# Shaping a nanobody against a RelE/ParE family toxin

The surface this nanobody covers is an exposed strand near the target's N-terminus and the helices beside it. The strand offers backbone hydrogen bonds, while the helices offer aromatic and aliphatic side chains. The target is a type II toxin-antitoxin system RelE/ParE family toxin from Sphingobacteriaceae.

Target sequence: MAKRRLVISRSAYLDIDRIVEFNNTRNQSDTYSKKIIKGLFSYFNVLIVNPNIGIKTNDPKVLLLVWDLFYILYEVSNNLIIILSIYHQKENLKR

Starting nanobody: QVQLQESGGGLVQPGGSLRLSCAASGRTFSIIATSWFRQAPGKEREFVAVAYRIGGFTFYADSVQGRFTVSRDDAKNTVYLQMNSLKPEDTAVYYCAIQDLDSEEDTIDYWGQGTQVTVSS

The two are predicted to dock like this:
Amino acid sequence: MAKRRLVISRSAYLDIDRIVEFNNTRNQSDTYSKKIIKGLFSYFNVLIVNPNIGIKTNDPKVLLLVWDLFYILYEVSNNLIIILSIYHQKENLKR
Amino acid sequence: QVQLQESGGGLVQPGGSLRLSCAASGRTFSIIATSWFRQAPGKEREFVAVAYRIGGFTFYADSVQGRFTVSRDDAKNTVYLQMNSLKPEDTAVYYCAIQDLDSEEDTIDYWGQGTQVTVSS
Repeated sequence: MAKRRLVISRSAYLDIDRIVEFNNTRNQSDTYSKKIIKGLFSYFNVLIVNPNIGIKTNDPKVLLLVWDLFYILYEVSNNLIIILSIYHQKENLKR
Repeated sequence: QVQLQESGGGLVQPGGSLRLSCAASGRTFSIIATSWFRQAPGKEREFVAVAYRIGGFTFYADSVQGRFTVSRDDAKNTVYLQMNSLKPEDTAVYYCAIQDLDSEEDTIDYWGQGTQVTVSS
């Protein structure tokens, strides 16, 4: 079985950028945002090993992973794991 | 709009090392990830490693974990694949590929031409 490749979608990449900017501005420091990024990518490694650990959503291809105060939506296919979006649990969910 | 140039392939003995380079030109600030893939004769192209711009994080296929290291030199718009402890099983054409933030696609947008790595005594 070929190893699945992890891909960060354009939308998810922009979500990470938003989260970093918000916390850097709020905290006047990048210390917390660095911890967030480290944790996210550590959990992305977990998904590569065990891609079906997320909670099922209404879309059969889309799973929801809860990490810390963040929700991560992702898709699993035969050869890809695609990170679709990332948002804080207190964010307004308009996507 | 983005061009990729691979280099550094060659013939090496088992246990040896090579460093591959993937130099990008054009609108390089929008590149969010650079990946290495390889294809051995008669096999499908397989993922080797990826380097993300954000956080400097990397991921590796199990077959190369601990032996290969991917790194970025942002000043040169170049991504490297350091291959150590090479095995005959690593013999393949190695391709670099990028994911571009400005593309409407969420997958690989551009591929390099490939560089041959041969591990043989």

Numbering runs sequentially along each chain, without an antibody scheme. All structures and binding outcomes here are computed predictions, not measurements. Every mutation is in the binder, and each mutant is built on and compared with the baseline, the best design so far.

## 1. Y52->R, F57->W, T107->S

Carrying Y52->R, F57->W and T107->S, the modelled complex appears far less stable than the baseline. In the starting CDR2, Y52 hydrogen-bonds to the backbone of target L6 and lies against target I8 and F41, while F57 covers target I37, K38 and F41. Binder T107, in CDR3, only grazes the target.

The mutant cannot be placed reliably. A charge in this nonpolar patch is a plausible cause, though the bulkier tryptophan could also contribute.

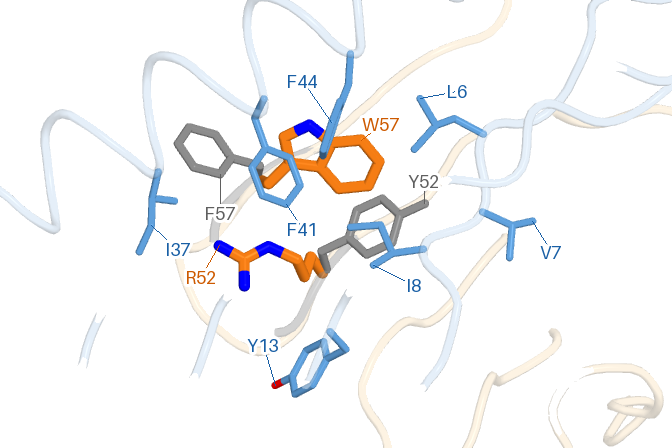
Y52->R and F57->W overlaid on the baseline pose near target L6, I8 and F41, with old side chains gray, new ones orange and target residues blue. Only one of the repeated predictions is pictured each time, with dashes for its possible hydrogen bonds; the text counts only contacts that most of the models share.

## 2. Y52->D, L101->Y

The mutant with Y52->D and L101->Y is predicted to bind far less tightly than the baseline. In CDR3, L101 rests against target R10 and L14, and its backbone hydrogen-bonds to R10. Tyrosine may fit poorly there, and aspartate at 52 trades a ring for a charge that is costly to bury. Without a dependable structure, both remain inferences.

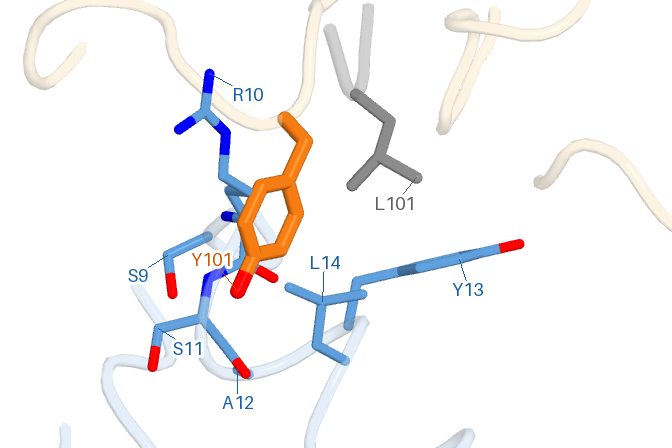
L101->Y overlaid on the baseline pose near target R10, Y13 and L14.

## 3. I32->T, Y52->R, R53->Y

Given I32->T, Y52->R and R53->Y, predicted binding drops sharply. In the baseline, target Y13 meets CDR1's I32 and is brushed by CDR2's R53. Threonine offers that ring less nonpolar surface. Again no convincing binding mode emerges, and suspicion falls on the loss of binder Y52, shared by every mutant so far.

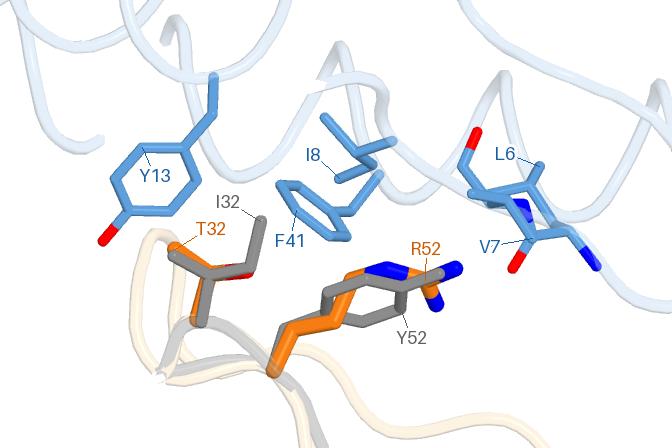
Y52->R and I32->T overlaid on the baseline pose near target I8, Y13 and F41.

## 4. S35->N, F59->Q

For the S35->N and F59->Q mutant, the computed strength of binding grows greatly. In CDR2, F59 lies against target F41, N45 and I48. Glutamine instead hydrogen-bonds to the backbone of target R4 and L6 and contacts R5 and I48. Binder F57 gains target L6 and F44, while binder Y52 loses its bond to L6.

An amide suits an exposed strand, but CDR1's N35, newly grazing target R5, may also contribute. Both mutations enter the baseline.

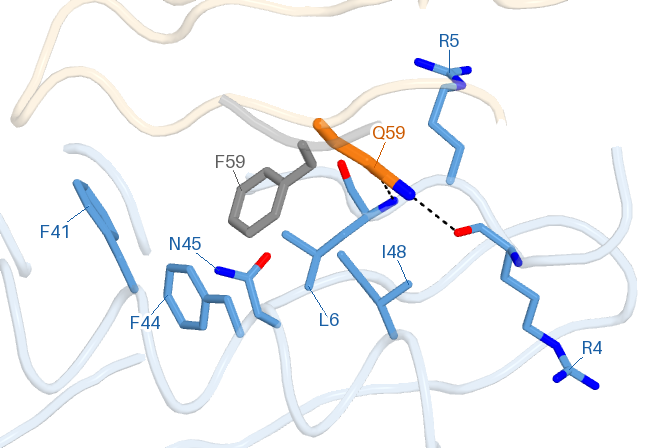
F59->Q among target R4, R5, L6, F41 and I48.

## 5. Y52->D, I54->L, D106->N

The prediction for Y52->D, I54->L and D106->N is a large setback. Binder Y52 now contacts target I8 and bonds to its backbone; aspartate gives this up and meets target F41. Leucine at CDR2 position 54 keeps target Y13 but exchanges I16 and D17 for F41. In CDR3, N106 loses target S9 and L101 loses target L14. Any of these losses could matter.

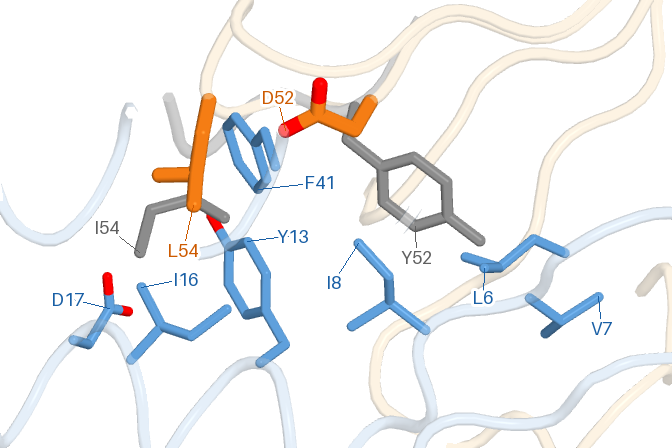
I54->L and Y52->D near target I8, Y13, I16 and F41.

## 6. G55->R, S103->N, I108->Q

With G55->R, S103->N and I108->Q, predicted binding comes out weaker than for the baseline. Before and after, CDR2 position 55 skims target I37 and F41, while CDR3 positions 103 and 108 skim target R10 and R5, respectively. The contacts do not explain the decline.

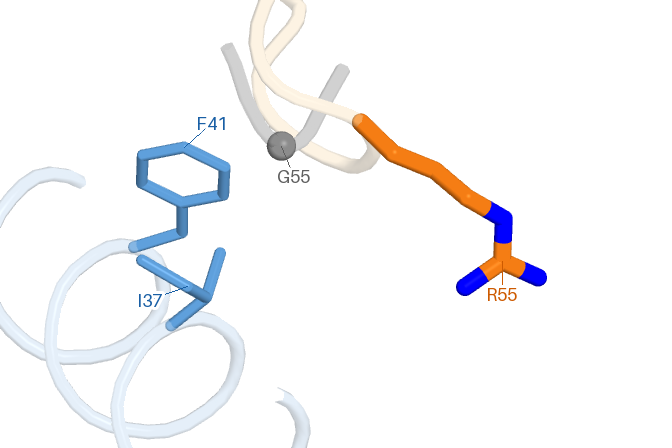
G55->R beside target I37 and F41.

## 7. G55->E, I108->L

Carrying G55->E and I108->L, the modelled complex appears less stable than the baseline. Binder E55 still only brushes target I37 and F41, and position 108 loses its faint contact with target R5. Either charge at 55 has now accompanied a decline. Perhaps the loop needs glycine's backbone freedom, or the nonpolar neighbors disfavor charge.

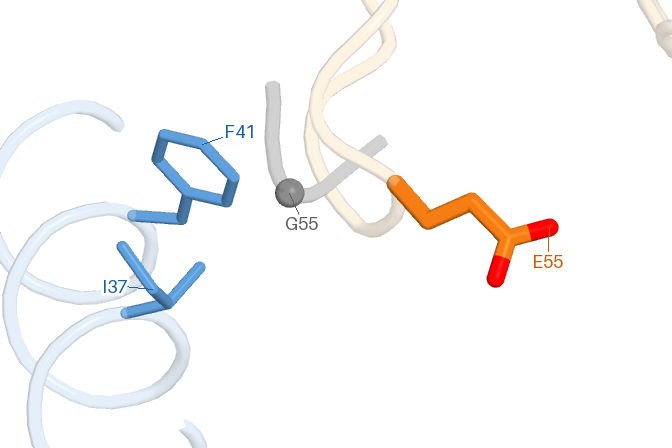
G55->E beside target I37 and F41.

## 8. I32->F

The I32->F mutant is expected to bind more tightly than the baseline. This CDR1 position keeps target R10 and Y13, and a flat ring probably suits their guanidinium and phenol groups better than a branched chain does. Elsewhere, binder Q59 settles against target L6, and the backbone of binder S103 bonds to target R10. This lone mutation earns the credit and is carried forward.

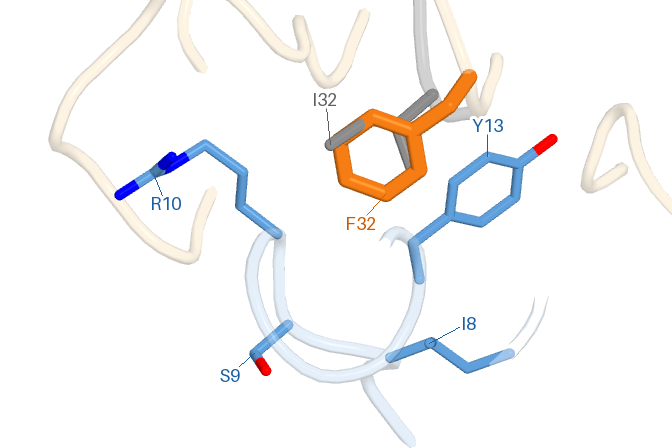
I32->F beside target R10 and Y13.

## 9. D109->E

Given D109->E, predicted binding stays about level. Neither acid at this CDR3 position makes lasting contact with the target, and the charge is preserved. Binder Q59 loses its packing against target L6, and framework D62 its bond to the backbone of target K3, at no evident cost. The baseline keeps D109.

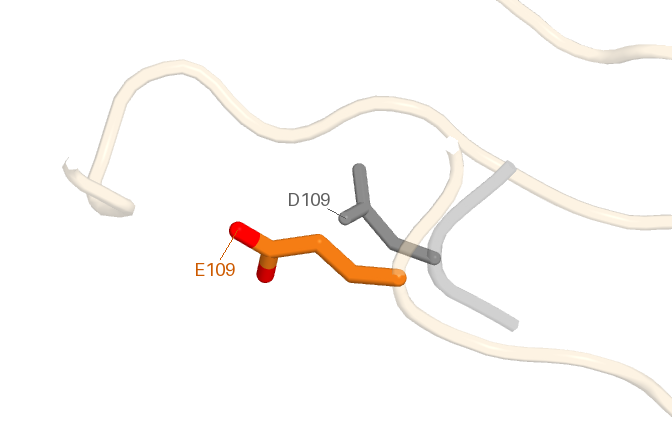
D109->E, with no target residue near enough to draw.

## 10. R53->S

For the R53->S mutant, the computed strength of binding shrinks. Both residues hydrogen-bond to target Y13, but neighboring binder I54 loses target I16. A long side chain at 53 may help position CDR2, so keeping a hydrogen bond need not preserve the fit around it.

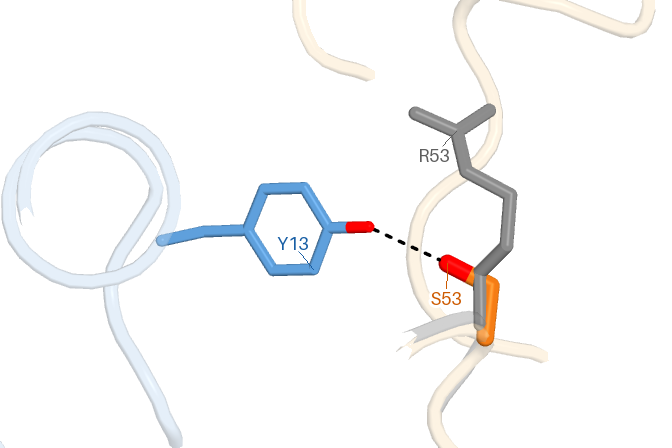
R53->S beside target Y13.

## 11. N35->H, I54->Y, D106->Y

The prediction for N35->H, I54->Y and D106->Y is a major setback. Yet each new residue adds contacts: H35 bonds to target R5, Y54 bonds to target D17 and reaches V20, and Y106 reaches target I82.

Against that, position 54 loses target I37 and its backbone bond to target Y13. Binder F57 leaves target F44, and binder Q59 no longer packs against target L6 and I48. The larger side chains may displace CDR2 from its hydrophobic seat.

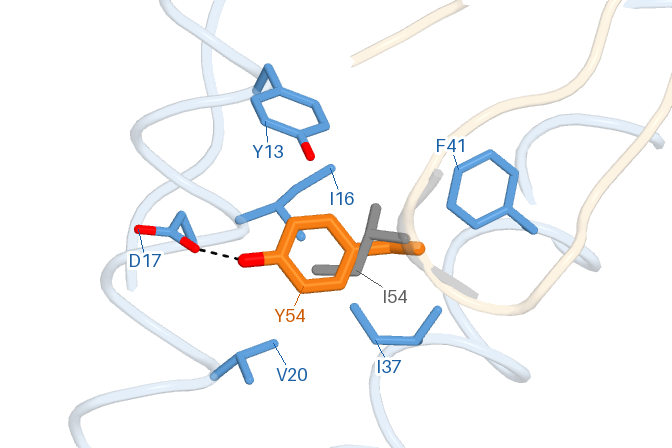
I54->Y among target Y13, I16, D17 and V20.

## 12. R53->V, G55->A, F57->L

With R53->V, G55->A and F57->L, modelled binding comes out much weaker than for the baseline. Valine loses the hydrogen bond to target Y13, and alanine only grazes target I37. Leucine contacts target I37 and F41 but lacks the ring's reach to L6 and F44. Binder Q59 also loses much of its hold on the strand. Small gains elsewhere apparently cannot offset this loosening of CDR2.

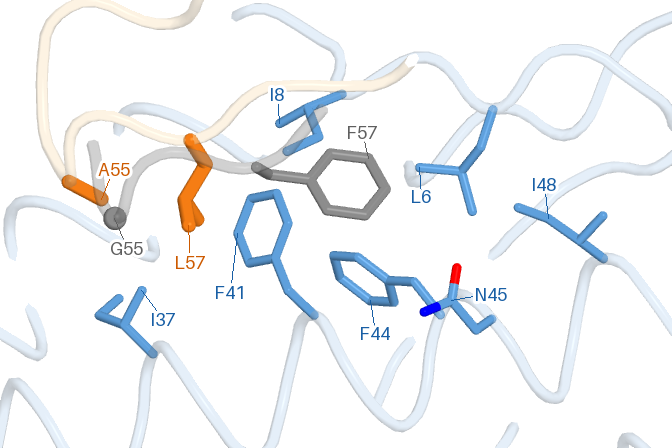
F57->L and G55->A near target L6, I37, F41 and F44.

## 13. F32->Y, R53->K, Q59->F

Carrying F32->Y, R53->K and Q59->F, the modelled complex appears more stable than the baseline. Binder Y32 lies against target S9, R10 and Y13 and, with a hydroxyl available, bonds to the backbone of target I8 and R10. Binder K53 gives up the bond to Y13.

The restored F59 trades strand hydrogen bonds for broad contact with target L6, F41, F44, N45 and I48. Its return cautions against crediting glutamine alone for mutant 4. All three mutations enter the baseline, their shares unresolved.

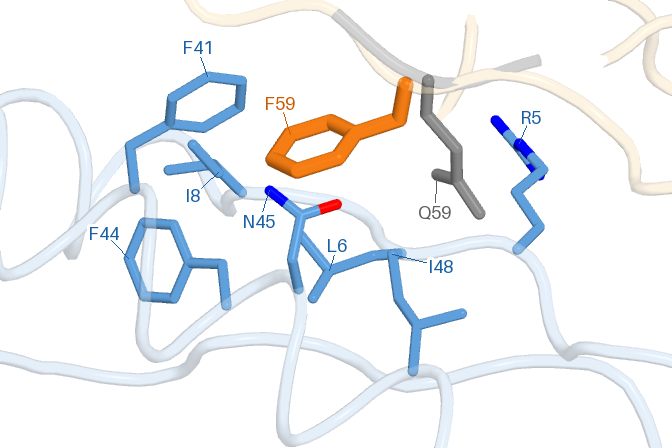
Q59->F among target L6, F41, F44, N45 and I48.

## 14. Y52->L, S103->R

The mutant with Y52->L and S103->R is predicted to bind far less tightly than the baseline. No reliable pose is found. Leucine's side chain cannot reproduce tyrosine's bond to the backbone of target I8, suggesting that hydrophobicity alone is insufficient at 52. Arginine at 103 might also repel target R10, which the serine lightly touches.

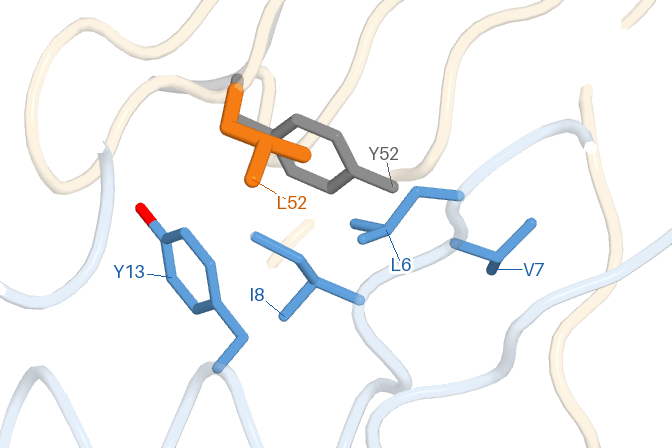
Y52->L overlaid on the baseline pose near target L6, V7 and I8.

## 15. Y32->F, T58->Y, S103->H

Given Y32->F, T58->Y and S103->H, predicted binding drops. Binder F32 still lies against target S9, R10 and Y13 but loses the backbone hydrogen bonds. CDR2 position 58 and CDR3 position 103 remain marginal, near target F41 and R10, respectively. The missing hydroxyl is the likeliest cause, though it is not isolated.

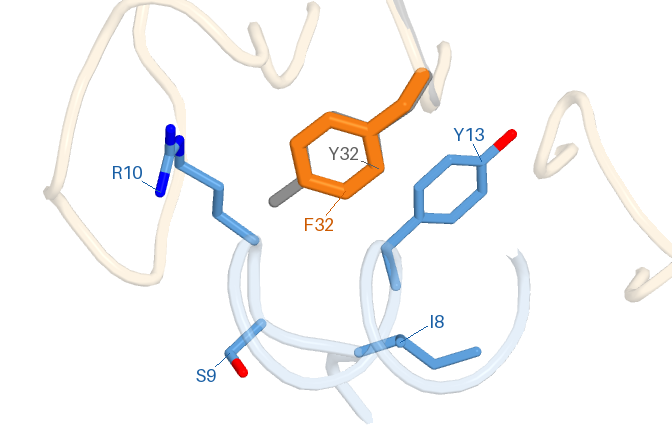
Y32->F beside target I8, S9, R10 and Y13.

## 16. Y52->H, F59->Y, L101->F

For the Y52->H, F59->Y and L101->F mutant, the computed strength of binding shrinks greatly. With no trustworthy structure, the reasons are tentative. Histidine may fall short of the backbone of target I8, Y59 brings a hydroxyl into a largely nonpolar patch, and F101 may crowd target Y13 and L14, where the leucine sits.

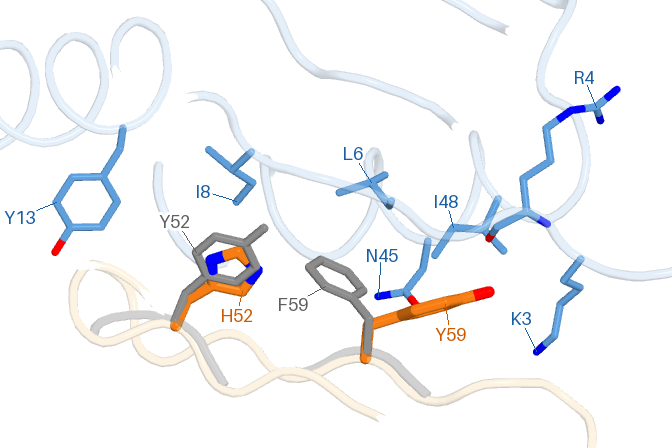
F59->Y and Y52->H overlaid on the baseline pose near target L6, I8, N45 and I48.

## What this target wants from a binder

The best design is mutant 13, which has a confidently modelled interface and is predicted to bind far better than the start. Its net mutations are I32->Y, S35->N and R53->K.

Final nanobody: QVQLQESGGGLVQPGGSLRLSCAASGRTFSIYATNWFRQAPGKEREFVAVAYKIGGFTFYADSVQGRFTVSRDDAKNTVYLQMNSLKPEDTAVYYCAIQDLDSEEDTIDYWGQGTQVTVSS

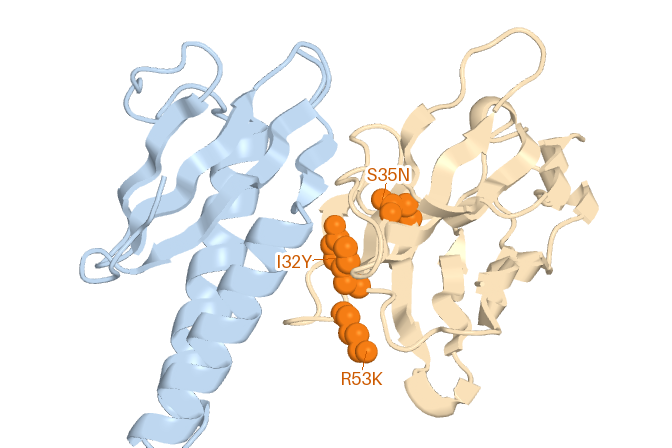
The final complex, with the target pale blue, the binder pale orange and side chains that differ from the start as orange spheres.

The predictions favor tyrosines at binder positions 32 and 52, combining ring contacts with hydrogen bonds to the backbone around target I8. They favor phenylalanines at 57 and 59 over target F41 and F44, although glutamine at 59 offers a polar alternative along the strand. Aliphatic I54 and L101 in the binder suit the helix around target Y13.

Around this core, binder Q99 bonds to the backbone of target I8, and binder D106 meets target S9. Framework F37 and F47 lie against target R5, and framework D62 forms a salt bridge with target K3. The favored binder also keeps N35, glycine at 55 and a long basic residue at 53.

Above all, the predictions discourage replacing binder Y52: every mutant that does so fares far worse, though each carries other mutations too. They also argue against shortening 53 and, less directly, against charge at 55, extra bulk at 54, and losing the ring at 57 or the hydroxyl at 32.